Editing a minibinder against an MBL fold metallo-hydrolase

The target is an MBL fold metallo-hydrolase from Chloroflexota, or possibly one domain of it: MDDWQRFIVRFWGVRGSYPTPGLHTLRHGGNTSCVEVQAGPHTLIFDAGSGIIRLGNELMQRNHKDVLNLALFLTHGHGDHLVGFPFFAPLFDPHTTIHLFGPRLAGRGIKQLVTAMMSPPYFPVDMRTLPSHRVFHTITDEQSIIWKKDSSDPVARQPETGQPLHNELCVKARFTQSHPLNGALVYRIEYAGRSVVYATDVEWSEGCEPDLLDFIEGADVLIHDAQYTALDYEQTKNGFGHSTVEMATETAAAAHVGELILFHHEPTYDDNQLDRMEAEAQARFARTRSAFEGLEIDL

The starting binder has 73 residues: MKIDGEAEKEYLRENPDAFEEFFVENWLDFYDEHPELFGGMSREEFEELMRGLFPVLREVRGDDFFDMYFDLN

Folding the sequences together gives this model.
């Protein structure tokens, strides 16, 4: 347990909607949403966009002979947050256990969705035959997931039934209807007295919901959807369940977060456009950075 | 599109544009059977997603991508 003080966020995919590989997106990266969080000995993954594919290769190289215990959290069922999962290398490793957490999607649990997606004739490998051990969990609003010290197994709790110890990992979930067609889950990760909030695929046309501001309050890092410029949002993109830089910075300020990370970049925006959006955000909330593939935040 | 033998697999291995179309068409077939599973994403948006994913898979997985996709041992 020499690493129990580590709390590190790594970005493997930062783009919204669909992957955009190419020279115009090289600095930020073209892979879709995938964020890794190391909290002591625990490895958490948020969303399974195309970024999870390279992460999977890295995880196999880090611990090529050891037992690998992973927790994957999905925010919702849009394809840009799930498309990489069938190609995630640890699925094919008999020493890997994956705890998959997600909301119900179209009346189905996440297990049924993944099984349908990974079945012939659409996909050549049947999910049920994979050598890894997979445990599926439906997440509901206000639920907490706890890892106790030295345990690889999560325990679901009712909201706020006890305070985690300093070296316990806690992942909290809050549901919002601000994303069309089924809402989305916002996640708060707490470890060693520090916190990260992952709030992608959200839109605050009338400001962030008060209950979500309370949920985000005081986070050391807020990773927030900032897909659109104000101009594009006003012209064609309102109501699609994504935020502007202004919405992200207003939320960060109102919730008194330590640092804002702009995330879920519009696929059609090149690196120079994202630089301009970062500068605009910094003028509104000084401790702001745009996420890019390879960004690492040590808490 | 369906694979009917080793000759068709070899053609797709040697012809990346044909392999991409096969990949995209298979996933569009899945979308057409289960559109409710994609959160209201249009068919055109889903096609764009799969076309964007294909070059990522080729770059990151290389020959392993083709072999995993077609070689069911």
């Amino acid at each position: 347990m020499d690493d129990w003080q580590r709390f590190i966020v790594r970005f493997w995919g930062v783009r919204g909607s669909y992957p955009t590989p190419g020279l115009h997106t090289l600095r930020h990266g073209g892979n879709t949403s995938c964020v890794e969080v190391q909290a002591g000995p625990h490895t958490l993954i948020f969303d399974a966009g195309s970024g999870i594919i390279r992460l999977g290769n890295e995880l196999m190289q880090r611990n090529h002979k050891d037992v690998l215990n992973l927790a994957l959290f999905l925010t919702h069922g849009h394809g840009d947050h799930l498309v990489g999962f069938p190609f995630f290398a640890p699925l094919f490793d008999p020493h890997t256990t994956i705890h998959l957490f997600g909301p119900r999607l179209a009346g189905r649990g996440i297990k049924q969705l993944v099984t349908a997606m990974m079945s012939p004739p659409y996909f050549p490998v049947d999910m049920r035959t994979l050598p890894s051990h997979r445990v599926f969990h439906t997440i509901t609003d206000e639920q907490s997931i706890i890892w106790k010290k030295d345990s690889s197994d999560p325990v679901a709790r009712q909201p706020e039934t006890g305070q985690p110890l300093h070296n316990e990992l806690c992942v909290k979930a809050r549901f919002t209807q601000s994303h069309p067609l089924n809402g989305a889950l916002v996640y708060r990760i707490e470890y060693a007295g520090r916190s990260v909030v992952y709030a992608t695929d959200v839109e605050w046309s009338e400001g962030c919901e008060p209950d979500l501001l309370d949920f985000i309050e005081g986070a050391d890092v807020l990773i927030h959807d900032a897909q659109y410029t104000a101009l594009d949002y006003e012209q064609t993109k309102n109501g699609f369940g994504h935020s502007t830089v202004e919405m992200a910075t207003e939320t960060a300020a109102a919730a008194h977060v330590g640092e804002l990370i702009l995330f879920h970049h519009e696929p059609t925006y090149d690196d120079n456009q994202l630089d301009r959006m970062e500068a605009e955000a910094q003028a509104r909330f000084a401790r702001t950075r745009s996420a890019f593939e390879g960004l690492e935040i040590d808490l | 599109m369906k694979i009917d033998g080793e000759a068709e697999k070899e053609y797709l291995r040697e012809n990346p544009d044909a392999f991409e179309e096969f990949f995209v068409e298979n996933w569009l077939d899945f979308y057409d059977e289960h559109p409710e599973l994609f959160g209201g994403m249009s068919r055109e948006e889903f096609e764009e997603l799969m076309r964007g994913l294909f070059p990522v898979l080729r770059e990151v997985r290389g020959d392993d991508f083709f072999d995993m996709y077609f070689d069911l041992n």

The site includes a nonpolar stretch around target Ile53, Val83 and Phe87, a patch formed by target Leu113, Ala116, Met117 and Tyr122, and loops bearing target Tyr18, His78 and Leu181. All structures and binding effects here are computed, not measured. Each step edits the parent, meaning the best binder so far.

Step 1, p.Phe38Gly + p.Leu53Gly + p.Phe65Tyr, reads as a large predicted loss for binding. In the parent, binder Leu53 in helix 3 rests against target Ser50 and Val83, while the other two positions only graze the target. No reliable complex emerges. Glycine may empty that contact and loosen the helix, though the edits cannot be separated.

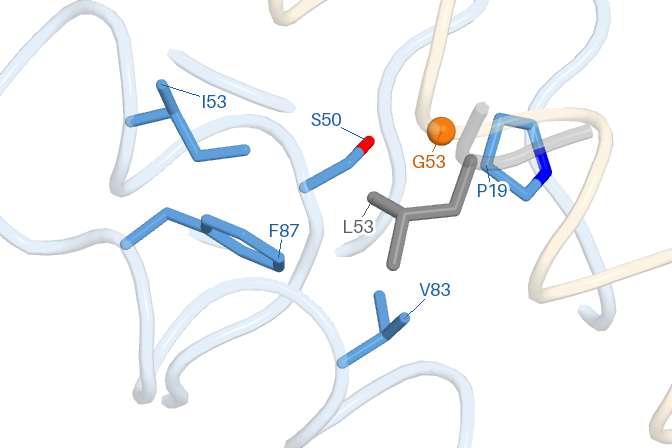
The p.Leu53Gly edit, with the old side chain in gray, the new residue in orange, and target residues including Ser50 and Val83 in blue. Here and below, any dashes link polar atoms that lie close in one sampled model; the description keeps to bonds found in a majority of the models.

Step 2, p.His34Phe + p.Tyr69Phe, is predicted to bind more tightly than the parent and is kept. Binder loop residue 34 goes from brushing target Arg108 to lying against target Tyr122. In helix 4, binder residue 69 keeps target Pro124 but loses Phe123. The new aromatic pairing is a plausible source of the gain.

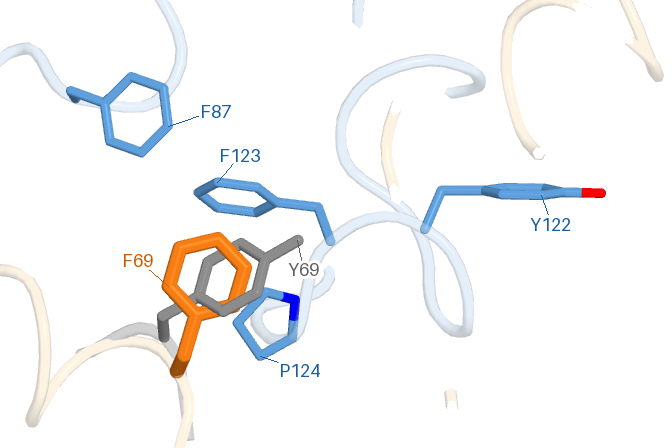
The p.Tyr69Phe edit beside target Phe87, Phe123 and Pro124.

Introduced into the parent at step 3, p.Gly52Ile + p.Glu59Asp produces a large loss in modelled binding. Both sit in helix 3, where binder Gly52 skims target Pro19 and Pro21, and binder Glu59 forms a salt bridge with target Arg54. The variant cannot be placed with confidence. Isoleucine may crowd the prolines, and the shorter aspartate may miss the arginine.

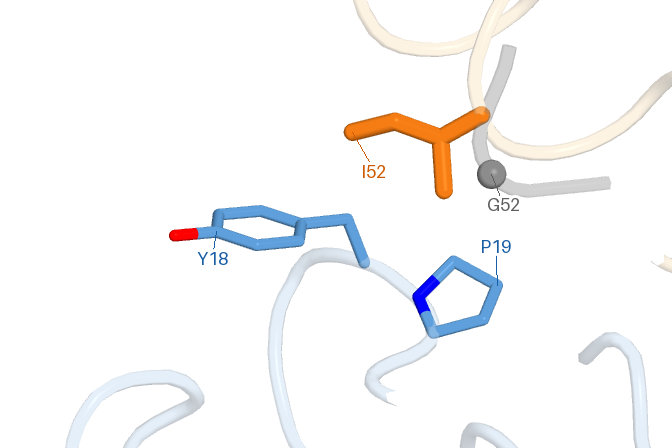
The p.Gly52Ile edit beside target Tyr18 and Pro19.

In step 4, the predicted effect of p.Phe30Thr + p.Glu36Tyr is strongly detrimental. Binder Phe30 in helix 2 covers target Ala116, Met117 and Tyr122, and binder loop residue Glu36 pairs with target Arg108. There is no dependable new structure, but removing both a nonpolar ring and a charge pair could explain the drop.

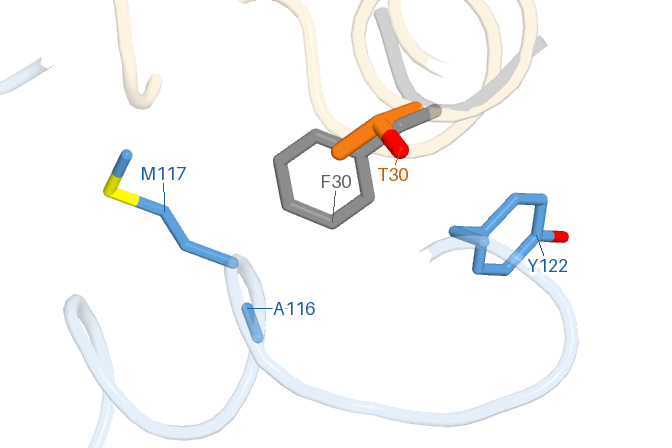
The p.Phe30Thr edit with target Ala116, Met117 and Tyr122.

Step 5, p.Met1Ile + p.Val56Gln, amounts to a large computed loss for binding. Binder Met1 only brushes target Pro121, and binder Val56 in helix 3 sits lightly among target Pro19, Asn31, Ser50 and Ile53. No convincing binding mode remains, which such faint contacts do not readily explain.

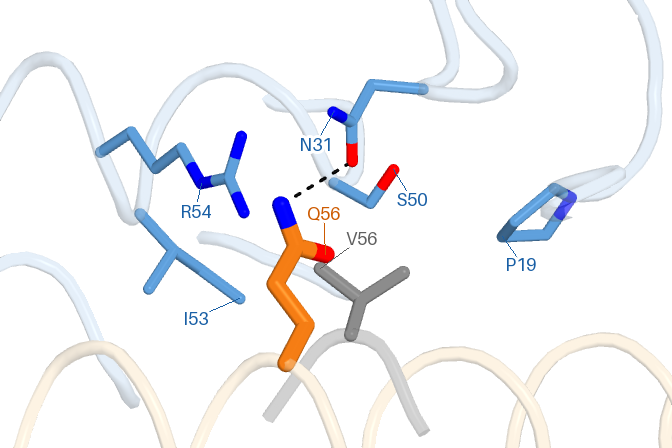
The p.Val56Gln edit among target Pro19, Asn31, Ser50 and Ile53.

Step 6, p.Asn26Val + p.Leu37Phe, is expected to bind more tightly and becomes the parent. In helix 2, binder Val26 settles against target Tyr122, which asparagine hardly reached. Binder loop residue 37 still meets target Arg108 and Leu113, now with a broader side chain. Either edit may bury more nonpolar surface.

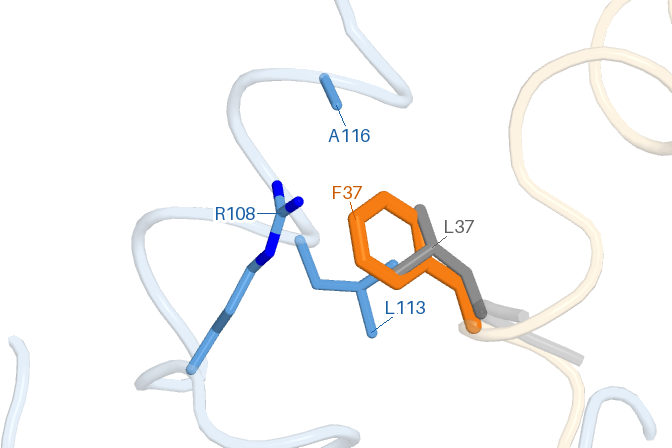
The p.Leu37Phe edit with target Arg108, Leu113 and Ala116.

Made at step 7, p.Glu48Lys + p.Leu49Val + p.Arg61Leu produces a gain in predicted binding and is carried forward. Along helix 3, binder Lys48 stays against target Tyr18 without glutamate's hydrogen bond, and binder Val49 keeps target Tyr18 and Val83 but leaves Asp80. Binder residue 61 retains target Ile53 and trades a hydrogen bond to the backbone of target Phe87 for packing against that residue. Leucine plausibly suits these nonpolar neighbours. Binder Gly39 also gains a backbone hydrogen bond to target His78.

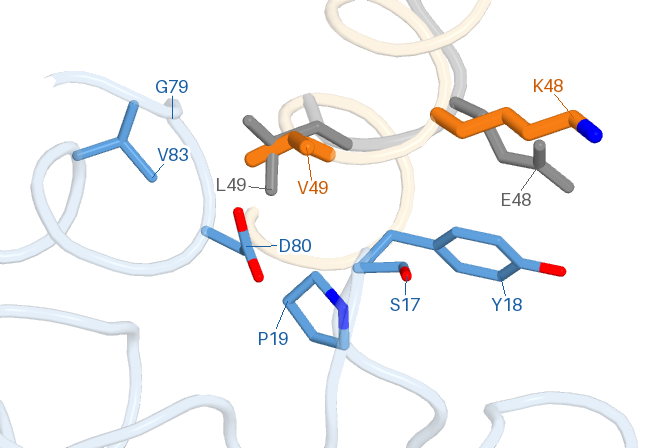
The p.Glu48Lys + p.Leu49Val edits near target Tyr18, Asp80 and Val83.

In step 8, the modelled effect of p.Val49Trp + p.Gly52Tyr is severely detrimental. The parent presents small helix 3 residues to target Tyr18, Pro19, Pro21 and Val83. Two large rings probably do not fit there, although no trustworthy complex is available to confirm it.

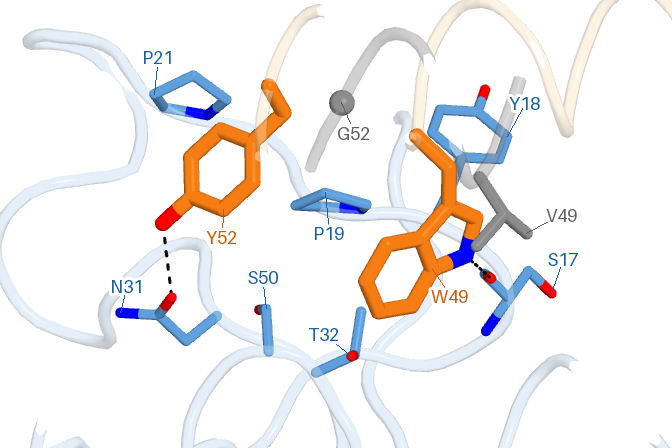
The p.Val49Trp + p.Gly52Tyr edits near target Tyr18, Pro19 and Pro21.

Step 9, p.Phe30Tyr + p.Phe34Trp + p.Gly40Leu, comes out as a large predicted loss. Binder residue 30 loses target Leu113, and binder residue 34 leaves target Ala116 and Tyr122 for Arg108. Binder Leu40 reaches target Pro180 and Leu181, but its loop neighbour Gly39 loses the bond to target His78. The new contacts apparently cannot replace the old.

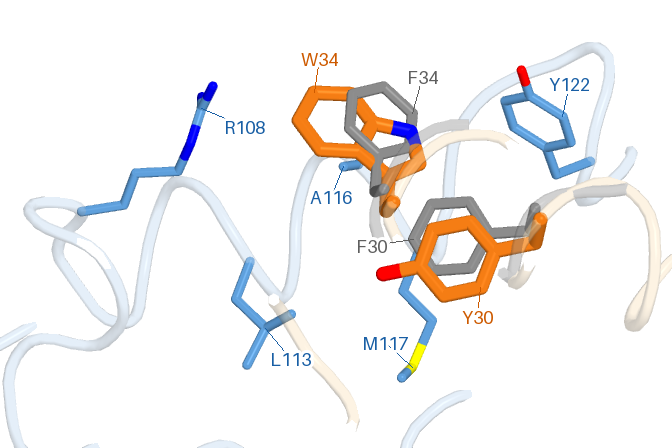
The p.Phe30Tyr + p.Phe34Trp edits with target Arg108, Leu113 and Tyr122.

Step 10, p.Met41Pro + p.Met68Gly, is predicted to bind far more loosely than the parent. In helix 4, glycine removes binder Met68's packing against target Phe87 and Phe92. Binder Pro41 keeps target His78 but loses Gly79, and binder Gly39's bond to target His78 disappears. Lost nonpolar contact and a constrained loop may both contribute.

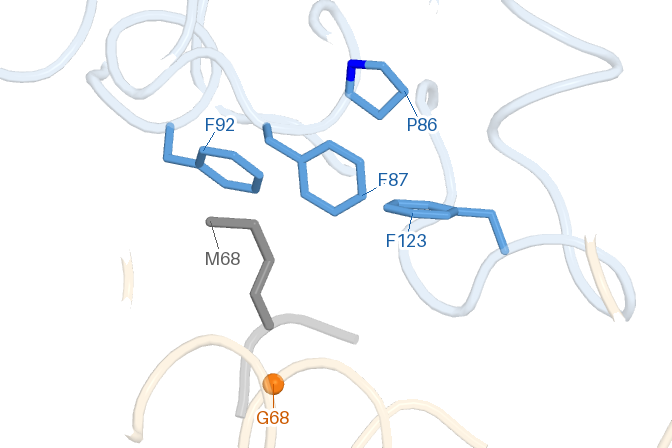
The p.Met68Gly edit beside target Pro86, Phe87 and Phe92.

Introduced at step 11, p.Phe30Trp + p.Phe37Gln produces a large loss in computed binding. Binder Trp30 retains target Ala116, Met117 and Tyr122 but not Leu113. Binder Gln37 only skims target Arg108 and Leu113, where phenylalanine sat firmly. Both edits seem to uncover the same nonpolar patch.

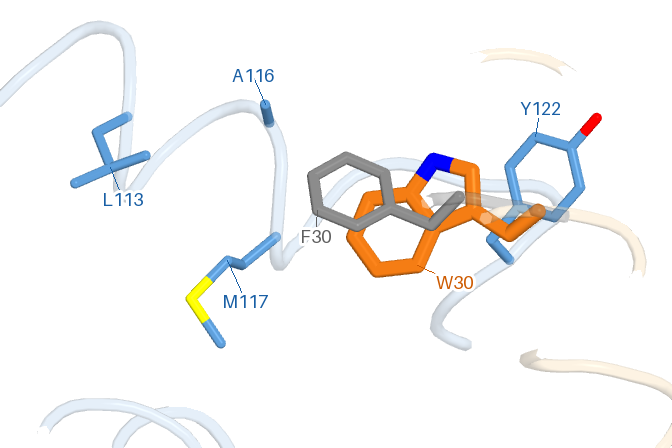
The p.Phe30Trp edit with target Leu113, Ala116, Met117 and Tyr122.

In step 12, the predicted effect of p.Asp71Gly + p.Leu72Ala is favorable, giving a new parent. Neither residue of the binder's tail holds the target beforehand, and afterwards Gly71 merely brushes target Val125. Nearby, however, binder Phe69 gains a backbone-to-backbone hydrogen bond with target Val125, and binder Phe70 meets target Pro124. A smaller, more flexible tail may let its neighbours settle.

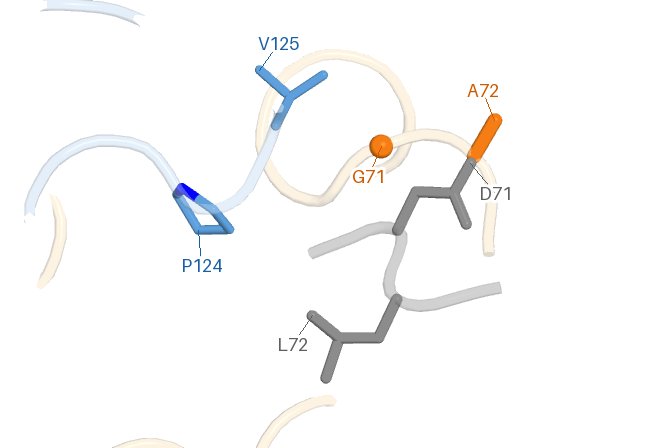
The p.Asp71Gly + p.Leu72Ala edits near target Pro124 and Val125.

Step 13, p.Gly39Leu + p.Val49Gly, reads as a predicted loss for binding. The backbone of binder Gly39 hydrogen-bonds to target His78 and Leu181, and leucine exchanges both bonds for packing against the latter. Binder Gly49 gives up valine's hold on target Tyr18 and Val83. Either change could be responsible.

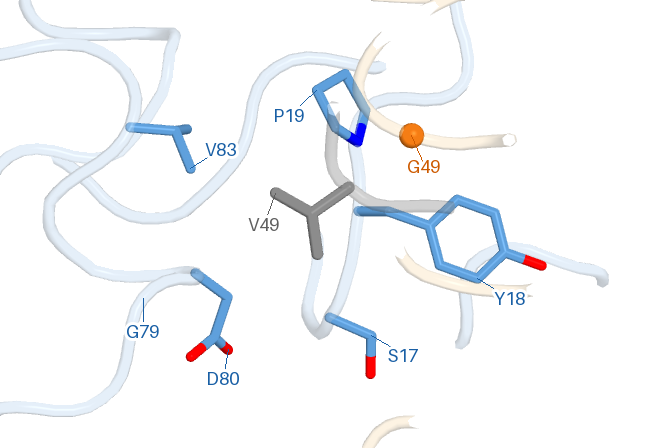
The p.Val49Gly edit near target Tyr18, Pro19 and Val83.

Step 14, p.Glu33Ser + p.Gly39His, is expected to bind more loosely than the parent. In helix 2, binder residue 33 switches from packing against target Tyr122 to hydrogen-bonding with it. Binder His39 keeps the bond to target His78 and touches target Leu181, but loses the backbone pairing there, which may be the cost.

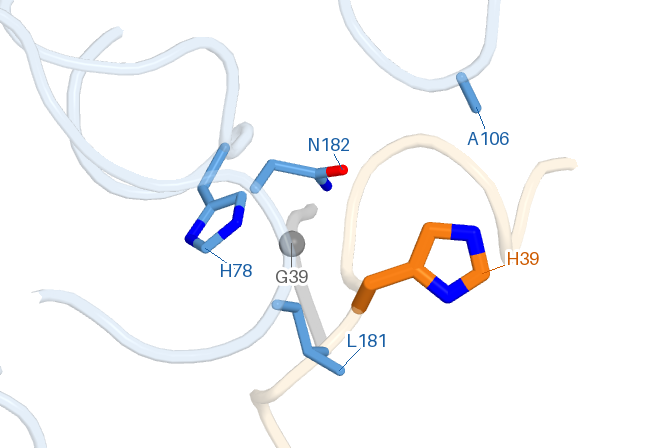
The p.Gly39His edit with target His78, Ala106 and Leu181.

Applied at step 15, p.Gly39Thr + p.Gly52Met produces a loss in modelled binding. Binder Thr39 leans on target Leu181 and forfeits both of glycine's hydrogen bonds. Binder Met52 rests on target Pro19, so a flexible side chain can apparently fit there. The recurring loss of backbone pairing suggests that position 39 suits glycine.

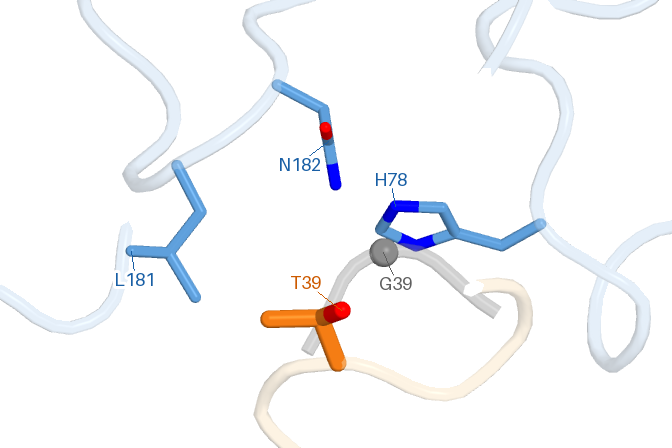
The p.Gly39Thr edit with target His78, Leu181 and Asn182.

In step 16, the computed effect of p.Phe30Val + p.Gly52Asp is strongly detrimental. Binder Val30 reaches only target Tyr122, abandoning Leu113, Ala116 and Met117. Binder Asp52 brings a charge near target Tyr18, Pro19 and Pro21 without a firm contact. Valine is probably too short to span its patch, though aspartate may share the blame.

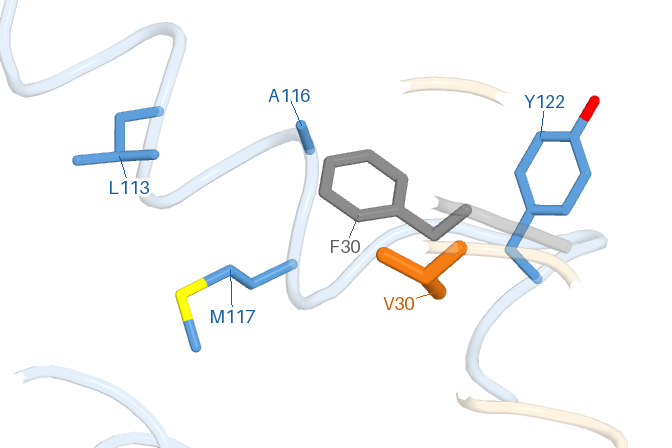
The p.Phe30Val edit with target Leu113, Ala116, Met117 and Tyr122.

Step 17, p.Val49Leu + p.Phe69Tyr, is essentially a non-event for predicted binding, so the parent stays. Binder Leu49 adds target Asp80 to its contacts. Binder Tyr69 keeps target Pro124 but loses Phe87, Phe123 and the Val125 bond, while binder Phe30 slips off target Leu113. The contacts do not explain the tie, which cautions against treating any one of them as essential.

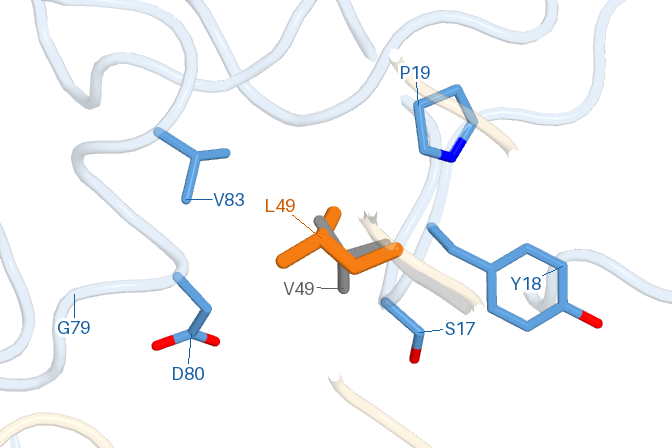
The p.Val49Leu edit near target Tyr18, Asp80 and Val83.

The best design is that of step 12, which also carries the edits of steps 2, 6 and 7 and is predicted to bind far better than the start: MKIDGEAEKEYLRENPDAFEEFFVEVWLDFYDEFPEFFGGMSREEFEKVMRGLFPVLREVLGDDFFDMFFGAN

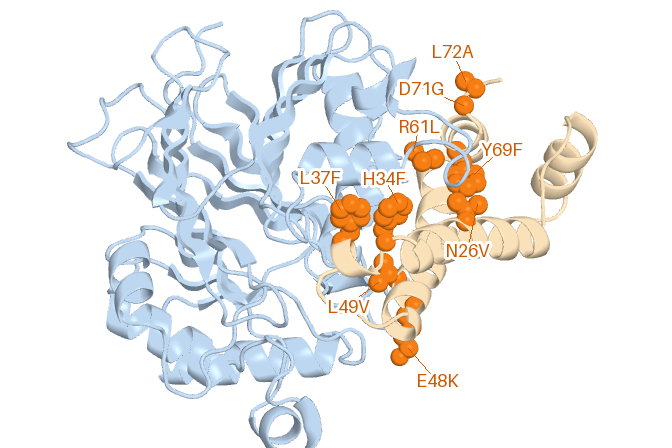
The final complex, with the target in pale blue, the binder in pale orange, and side chains that differ from the start as orange spheres.

The predictions favor a broad nonpolar face on the binder, although every step combines edits, so individual preferences remain inferences. Binder Phe30, supported by Val26, Trp27, Phe34 and Phe37, covers the patch around target Leu113, Met117 and Tyr122. Binder Leu53, Leu57, Leu61 and Met68 cover target Ile53, Val83 and Phe87. Binder position 49 suits valine or leucine against target Tyr18, and an aromatic residue at binder position 69, with small residues at 71 and 72, suits the target's Pro124 loop.

They also favor glycine at binder position 39, for backbone bonding to target His78 and Leu181, and at binder position 52, facing target Pro19 and Pro21. They argue against replacing binder Phe30, even with another aromatic, putting glutamine at 37, crowding 49 and 52 with rings, or cutting nonpolar interface side chains down to glycine.